Client: The target is a bacterial protein, the transcription regulator PadR N-terminal domain-containing protein.

Target sequence: MKKADKNLLSGSTTLLVLSLLSSGDKYGYEMIAELEARSDHTFTLKEGTLYPILHTLEKDGAVKSYEKEAPTGRMRKYYRITRKGLRLLDEKKEEWVEFTHTVNAILAGTSPALA

Starting minibinder: GDEEIKEELKEAFKDSPNPKEKAKAFARMFLKGLYIFFGSSWEIKEAIESGDDDGMSAAEALRIYKKLDELLQ

Here is the predicted structure of the unmutated complex.
């Protein structure tokens, strides 16, 4: 496994998965479809990336899983974000906001950081 | 769209002595930041690793940034 791929699994996509679940419980295919639709196909989640992230989040107590009948009539494993998961999401959003301040300052021509 | 993004970048660097080099430096810094944050965006990873995506670097990075900001609202 390349170092870059390991870093991908360790953190970056976690924010998008938690954000998807913050709007309601979902099963895996639903998360994949919603991300593609909401991002106008800018972002995709693959099952090979999504399910290891969900497994790690569940082990860490950030999500829980349960079985429920989906609208299609099939039994599916749903995931629900927990209170711990919501706190993690909020922390990551704060990091994102700090990053946006840097980006916006550069675009406004006020940051010396871009040398 | 893309025209609005290109205009925003042109305005941001209009007074730079090397506006094209500033835009490229911004795109590299920005794509690396997005890669660290979201890592699984294959288009960002490919752009960084290719090293020859001039037109995609700054404008595409800012477009991706705006879409991510919308998703995280």
């Amino acid at each position: 496994m390349k170092k870059a791929d390991k870093n991908l699994l360790s953190g970056s996509t976690t924010l998008l998965v938690l954000s998807l679940l913050s709007s309601g419980d979902k099963y895996g295919y639903e998360m994949i479809a919603e991300l593609e639709a909401r991002s106008d196909h800018t972002f995709t989640l693959k099952e090979g990336t999504l399910y290891p992230i969900l497994h790690t989040l569940e082990k860490d107590g950030a999500v829980k899983s349960y079985e429920k009948e989906a609208p299609t009539g099939r039994m599916r494993k749903y995931y629900r974000i927990t209170r711990k998961g919501l706190r993690l999401l909020d922390e990551k959003k704060e990091e994102w906001v700090e990053f946006t301040h840097t980006v916006n300052a550069i675009l406004a021509g006020t940051s010396p950081a871009l040398a | 769209g893309d025209e609005e993004i290109k205009e925003e970048l042109k305005e941001a660097f209009k007074d730079s002595p090397n506006p094209k080099e500033k835009a490229k430096a911004f795109a590299r810094m920005f794509l690396k930041g997005l890669y660290i944050f979201f890592g699984s965006s294959w288009e960002i990873k490919e752009a960084i690793e290719s090293g020859d995506d001039d037109g995609m670097s700054a404008a595409e990075a800012l477009r991706i940034y705006k879409k991510l900001d919308e998703l995280l609202q």

Consultant: All the structures and changes in binding we discuss are computed, not measured.

Client: How does the binder fare with Phe37Tyr and Lys67Arg?

Consultant: Predicted affinity is lower, so the start remains our working design. There, binder Phe37 rests against target Glu95 and Trp96, while binder Lys67 forms a salt bridge with target Asp40. The mutant cannot be placed reliably, leaving it unclear which mutation hurts.

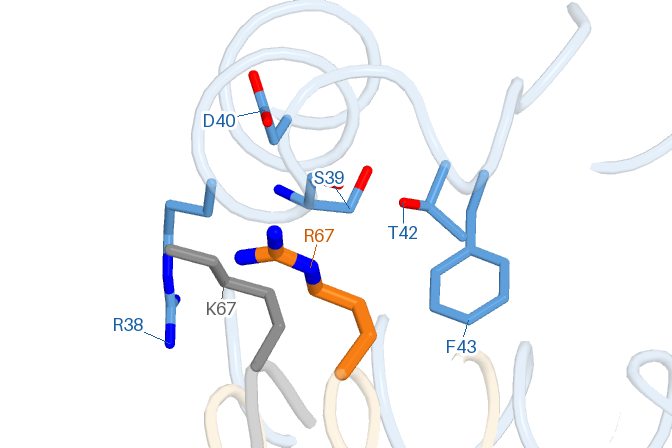
Lys67Arg, with the old side chain gray, the new one orange, and target residues including Ser39 and Asp40 blue. The close-ups each come from a single predicted structure, whose polar contacts are dashed; only those that persist from model to model count as bonds in the text.

Client: What about Tyr65Trp?

Consultant: It is predicted to impair binding. Tyrosine here in helix 4 lies against target Trp96, Thr100 and Val103 and hydrogen-bonds to Asn104. The larger indole may not fit, though there is no dependable structure to check.

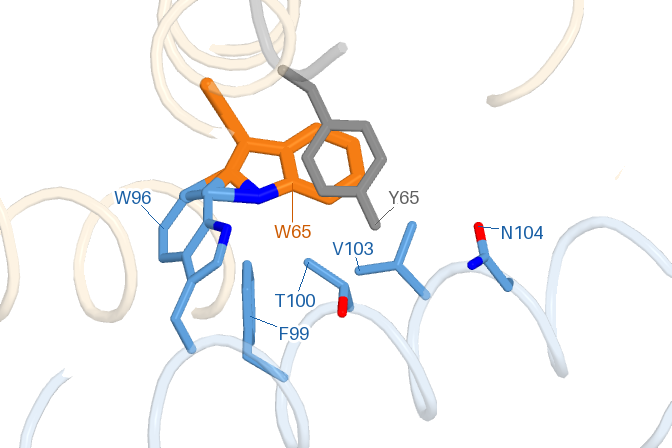
Tyr65Trp beside target Trp96, Thr100, Val103 and Asn104.

Client: And Lys22Asp with Phe30Ile, both in helix 2?

Consultant: Predicted affinity is much higher, and this becomes the working design. Binder position 22 loses its hydrogen bond to the backbone of target Leu114, and the isoleucine only grazes target Phe99 and Val103, where the ring sits firmly. However, binder Phe37 now reaches target Phe99, binder Met29 target Val103, and binder Glu8 target Leu107, although some other contacts go. A smaller residue may let its neighbours settle closer, but neither mutation can take sole credit.

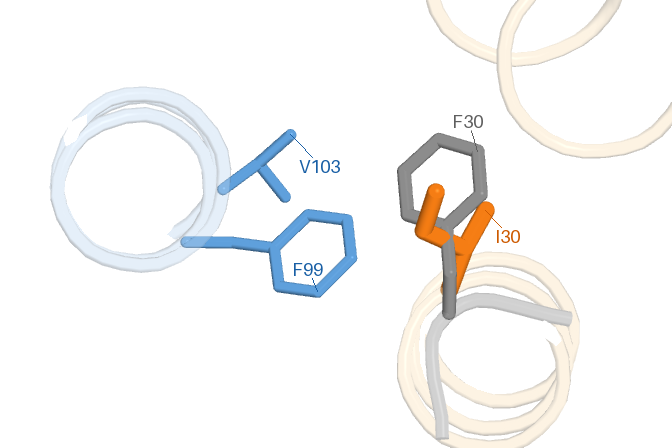
Phe30Ile with target Phe99 and Val103.

Client: What do Phe38Met and Leu71Val do?

Consultant: Together they are predicted to improve binding, and both join the working design. Binder Met38 keeps contact with target Leu16 and trades target Trp96 for Phe43. Binder Val71 retains the backbone hydrogen bond to target Arg38 and adds contact with Ser39. A flexible chain and a shorter one, both still nonpolar, may fit better, but their effects cannot be separated.

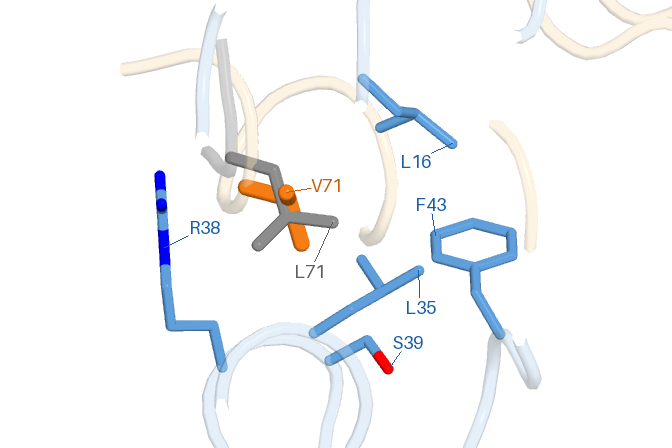
Leu71Val near target Arg38, Ser39 and Phe43.

Client: How about Asp22Trp?

Consultant: Predicted affinity drops. Light contact with target Ala113 and Leu114 gives way to equally light contact with Pro112, and the backbone of binder Ile36 loses its hydrogen bond to target Ser12. The large ring apparently finds little to cover.

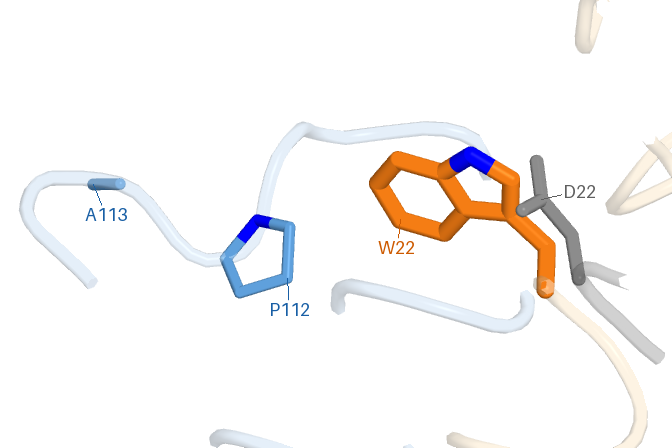
Asp22Trp beside target Pro112 and Ala113.

Client: What happens with Glu43Met, in a binder loop?

Consultant: Predicted binding is about the same, so the glutamate stays. It has no regular partner, whereas methionine meets target Phe43 and Thr44. Binder Trp42 gains contacts too, but binder Met38 leaves target Leu16. Added contacts need not mean higher predicted affinity.

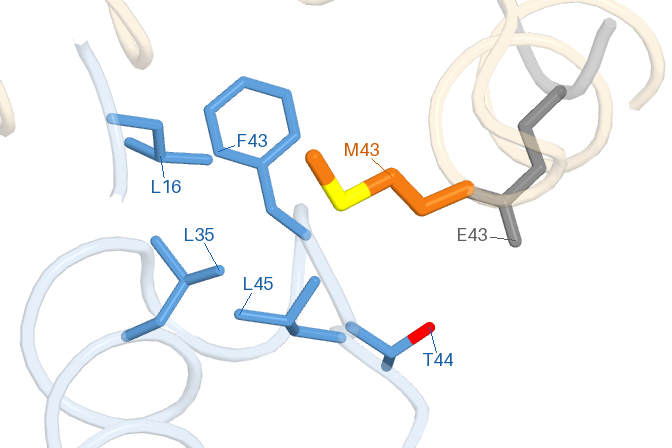
Glu43Met near target Phe43 and Thr44, with the old binder overlaid on the new pose.

Client: And Ile30Trp with Tyr65Phe?

Consultant: This pair is predicted to impair binding severely. Both original residues face target Phe99 and Val103. Tryptophan may crowd that patch, while phenylalanine removes a hydroxyl, but the mutant's placement is too uncertain to assign blame.

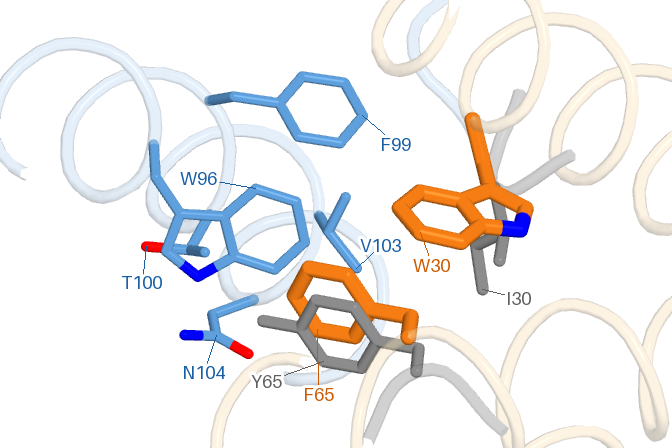
Tyr65Phe and Ile30Trp with target Trp96, Phe99, Val103 and Asn104.

Client: What does Leu72Phe do near the binder's C terminus?

Consultant: It lowers predicted affinity. The ring keeps leucine's contacts with target Leu15 and Trp96 and adds Leu16. However, the backbones of binder Ile36 and Met38 lose hydrogen bonds to target Ser12 and Thr13, suggesting that the extra bulk disturbs the fit of helix 2.

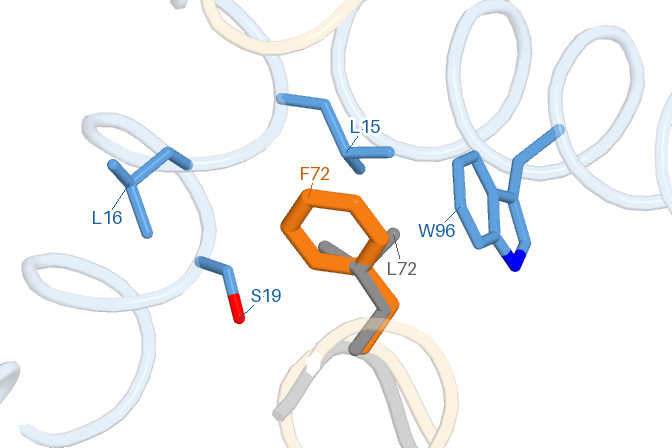
Leu72Phe among target Leu15, Leu16, Ser19 and Trp96.

Client: And Leu68Gly, in helix 4?

Consultant: Predicted affinity is higher, and the working design takes the glycine. Leucine sits against target Leu16, Phe43 and Trp96, while glycine just brushes the latter two. Binder Met38 now reaches target Trp96, though it loses its backbone hydrogen bond to Thr13, and binder Ser41 pairs backbones with target Thr44. Glycine usually destabilizes helices, but here the freed space may allow a better overall fit.

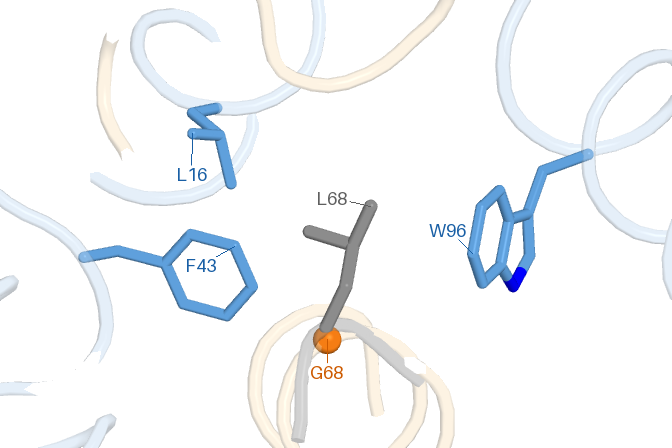
Leu68Gly facing target Leu16, Phe43 and Trp96.

Client: What comes of Ala25Met?

Consultant: Predicted affinity is essentially unchanged, and alanine is retained. This helix 2 residue skims target Leu114, and methionine finds no lasting partner. A few contacts elsewhere disappear without evident cost.

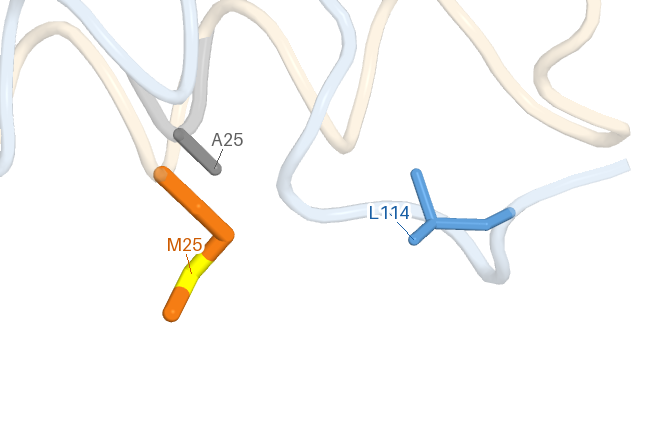
Ala25Met beside target Leu114.

Client: How do Leu9Phe and Glu43Trp fare?

Consultant: Predicted affinity falls sharply. Binder Leu9, in helix 1, lightly touches target Leu107, as binder Glu43 does target Thr42. Neither new ring engages the target consistently, and binder Ile30 and Ser41 lose interactions. These changes do not fully explain so large a drop.

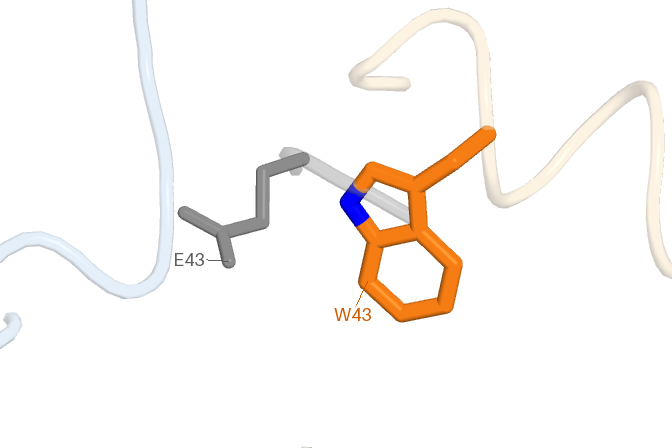
Glu43Trp, with the old binder overlaid on the new pose and no target residue near enough to draw.

Client: What about Phe26Trp with Asp69Tyr?

Consultant: They are predicted to impair binding greatly. Tryptophan meets the same target residues as phenylalanine: Val103, Ile106 and Leu107. Tyrosine replaces the aspartate's hydrogen bond to target Trp96 with packing against Trp96 and Thr100, and binder Met29 parts from target Ile106. The lost bond or the added bulk could be responsible.

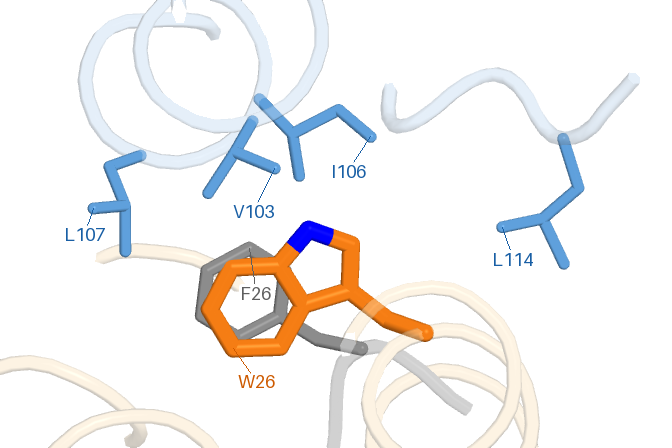
Phe26Trp with target Val103, Ile106 and Leu107.

Client: And Phe37Gln?

Consultant: That mutant has lower predicted affinity. Phenylalanine spans target Leu15, Glu95, Trp96 and Phe99, of which glutamine keeps only Trp96. New backbone hydrogen bonds to target Ser12 and a salt bridge from binder Lys67 to target Asp40 apparently cannot make up for the ring's packing.

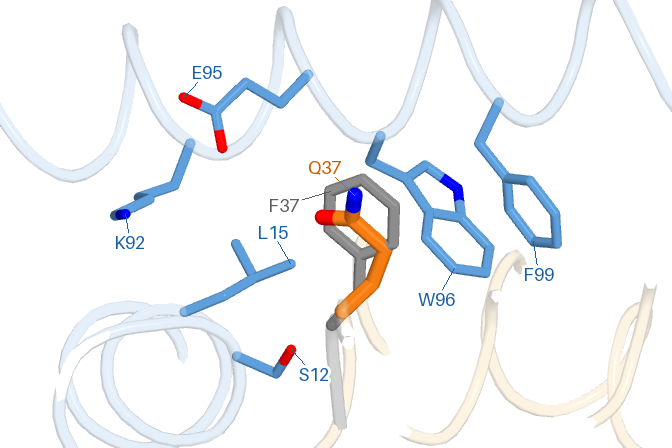
Phe37Gln among target Ser12, Leu15, Glu95, Trp96 and Phe99.

Client: What is the effect of Met38Asp and Ser41Asp?

Consultant: Predicted affinity is far lower. Binder Met38 normally nestles among target Leu16, Phe43 and Trp96, while binder Ser41 bonds through its backbone to target Thr44. Burying a charge in place of methionine is probably costly, but two mutations and no trustworthy structure leave that an inference.

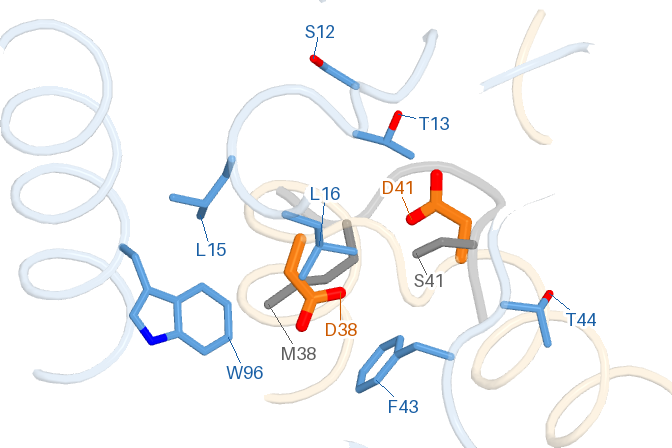
Met38Asp and Ser41Asp, overlaid on the earlier design's pose, near target Leu16, Phe43, Thr44 and Trp96.

Client: And Lys67Gln with Val71Asp?

Consultant: A large loss of affinity is predicted. Between them, the original residues cover target Arg38, Ser39, Thr42 and Phe43. The mutant's position is unresolved, but losing nonpolar surface and becoming more negative near target Asp40 could both hurt.

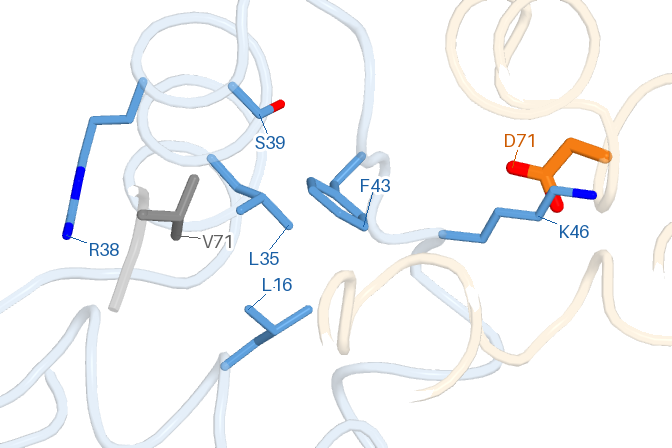
Val71Asp, overlaid on the earlier design's pose, near target Arg38, Ser39 and Phe43.

Client: How about Ser41Gln with Val71Trp?

Consultant: The pair is predicted to impair binding. Glutamine bonds to the backbone of target Thr44 through its side chain, replacing the backbone pairing. Tryptophan reaches target Leu20 and Leu35 and hydrogen-bonds to Ser19, but the backbone bond to target Arg38 goes. The new interactions may be worth less than those they displace.

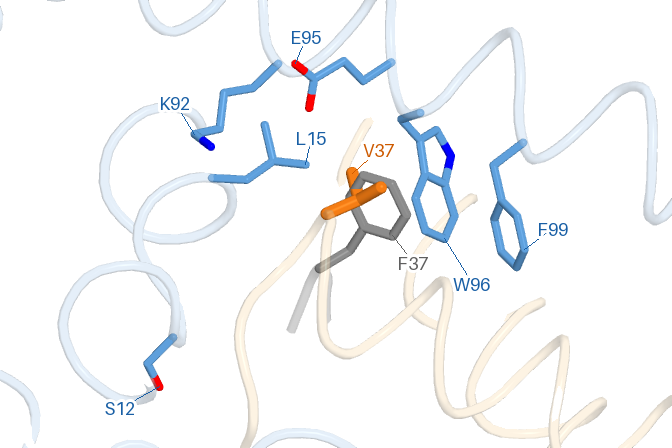
Val71Trp among target Ser19, Leu20, Leu35 and Arg38.

Client: What do Phe26Val and Phe37Val do?

Consultant: They lower predicted affinity steeply. Binder Val26 keeps only a faint contact with target Ile106, binder Val37 loses target Leu15 and Phe99, and the binder shifts position. Valine is hydrophobic, but seems too short to stand in for these rings.

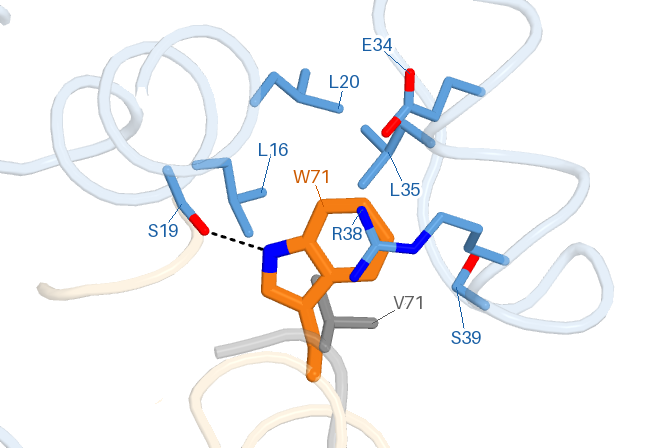
Phe37Val near target Leu15, Glu95, Trp96 and Phe99.

Client: And Met38Gln?

Consultant: It is predicted to impair binding severely. Glutamine leaves target Leu16, Phe43 and Trp96 and merely grazes Ser12. Since it is about as long as methionine, this suggests that the site needs nonpolar character.

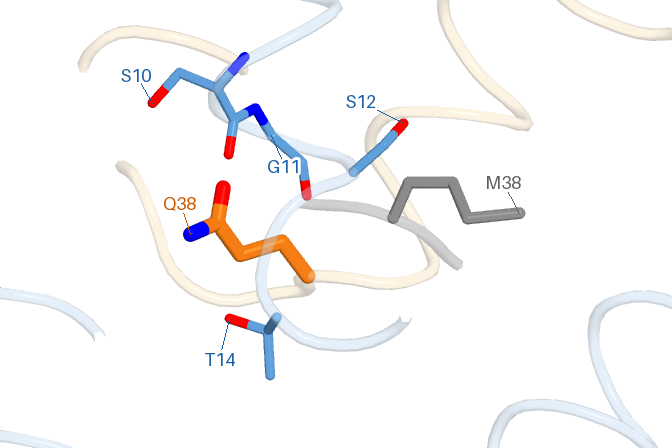
Met38Gln near target Gly11 and Ser12, with the old binder overlaid on the new pose.

Client: What about Phe26Asn?

Consultant: Predicted affinity is much lower. Asparagine retains target Ile106 but loses Val103 and Leu107, and binder Met29 also leaves target Val103. A small polar amide seems a poor cover for this aliphatic patch.

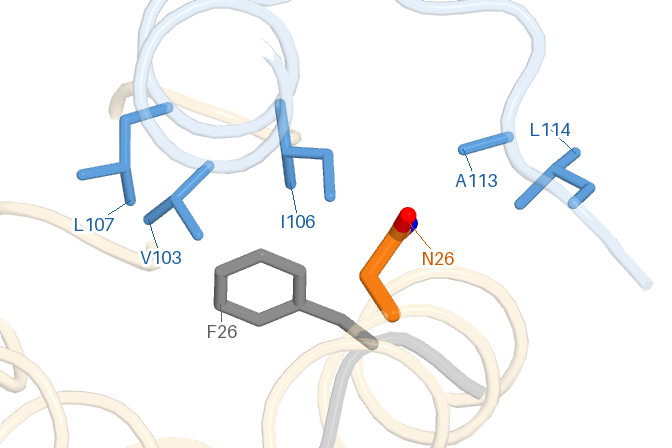
Phe26Asn facing target Val103, Ile106 and Leu107.

Client: Which design is best overall?

Consultant: The one combining Lys22Asp, Phe30Ile, Phe38Met, Leu68Gly and Leu71Val. Its predicted affinity is far above the start's, and its interface is modelled with confidence.

Final sequence: GDEEIKEELKEAFKDSPNPKEDAKAFARMILKGLYIFMGSSWEIKEAIESGDDDGMSAAEALRIYKKGDEVLQ

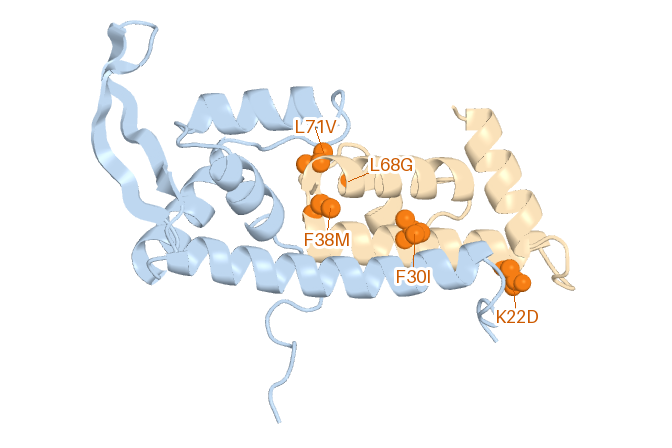
The final complex, with the target pale blue, the binder pale orange and the side chains that differ from the start as orange spheres.

Client: So what does this target want from a binder?

Consultant: The predictions favor nonpolar side chains of well-matched size. Helix 2 supplies Phe26 for target Val103, Ile106 and Leu107; binder Phe37 for target Leu15, Trp96 and Phe99; and binder Met38 for target Leu16, Phe43 and Trp96. In helix 4, they favor binder Tyr65, Leu72 and the hydrogen-bonding Asp69 around target Trp96, with glycine leaving room at 68. Modest hydrophobic residues suit binder positions 30 and 71, though the evidence there, as at 69, comes from paired mutations.

They argue against polar replacements at binder positions 26, 37 and 38, shrinking both phenylalanines to valine, and extra bulk at 65 or 72. Larger side chains at the peripheral positions 22, 25 and 43 bring no predicted gain.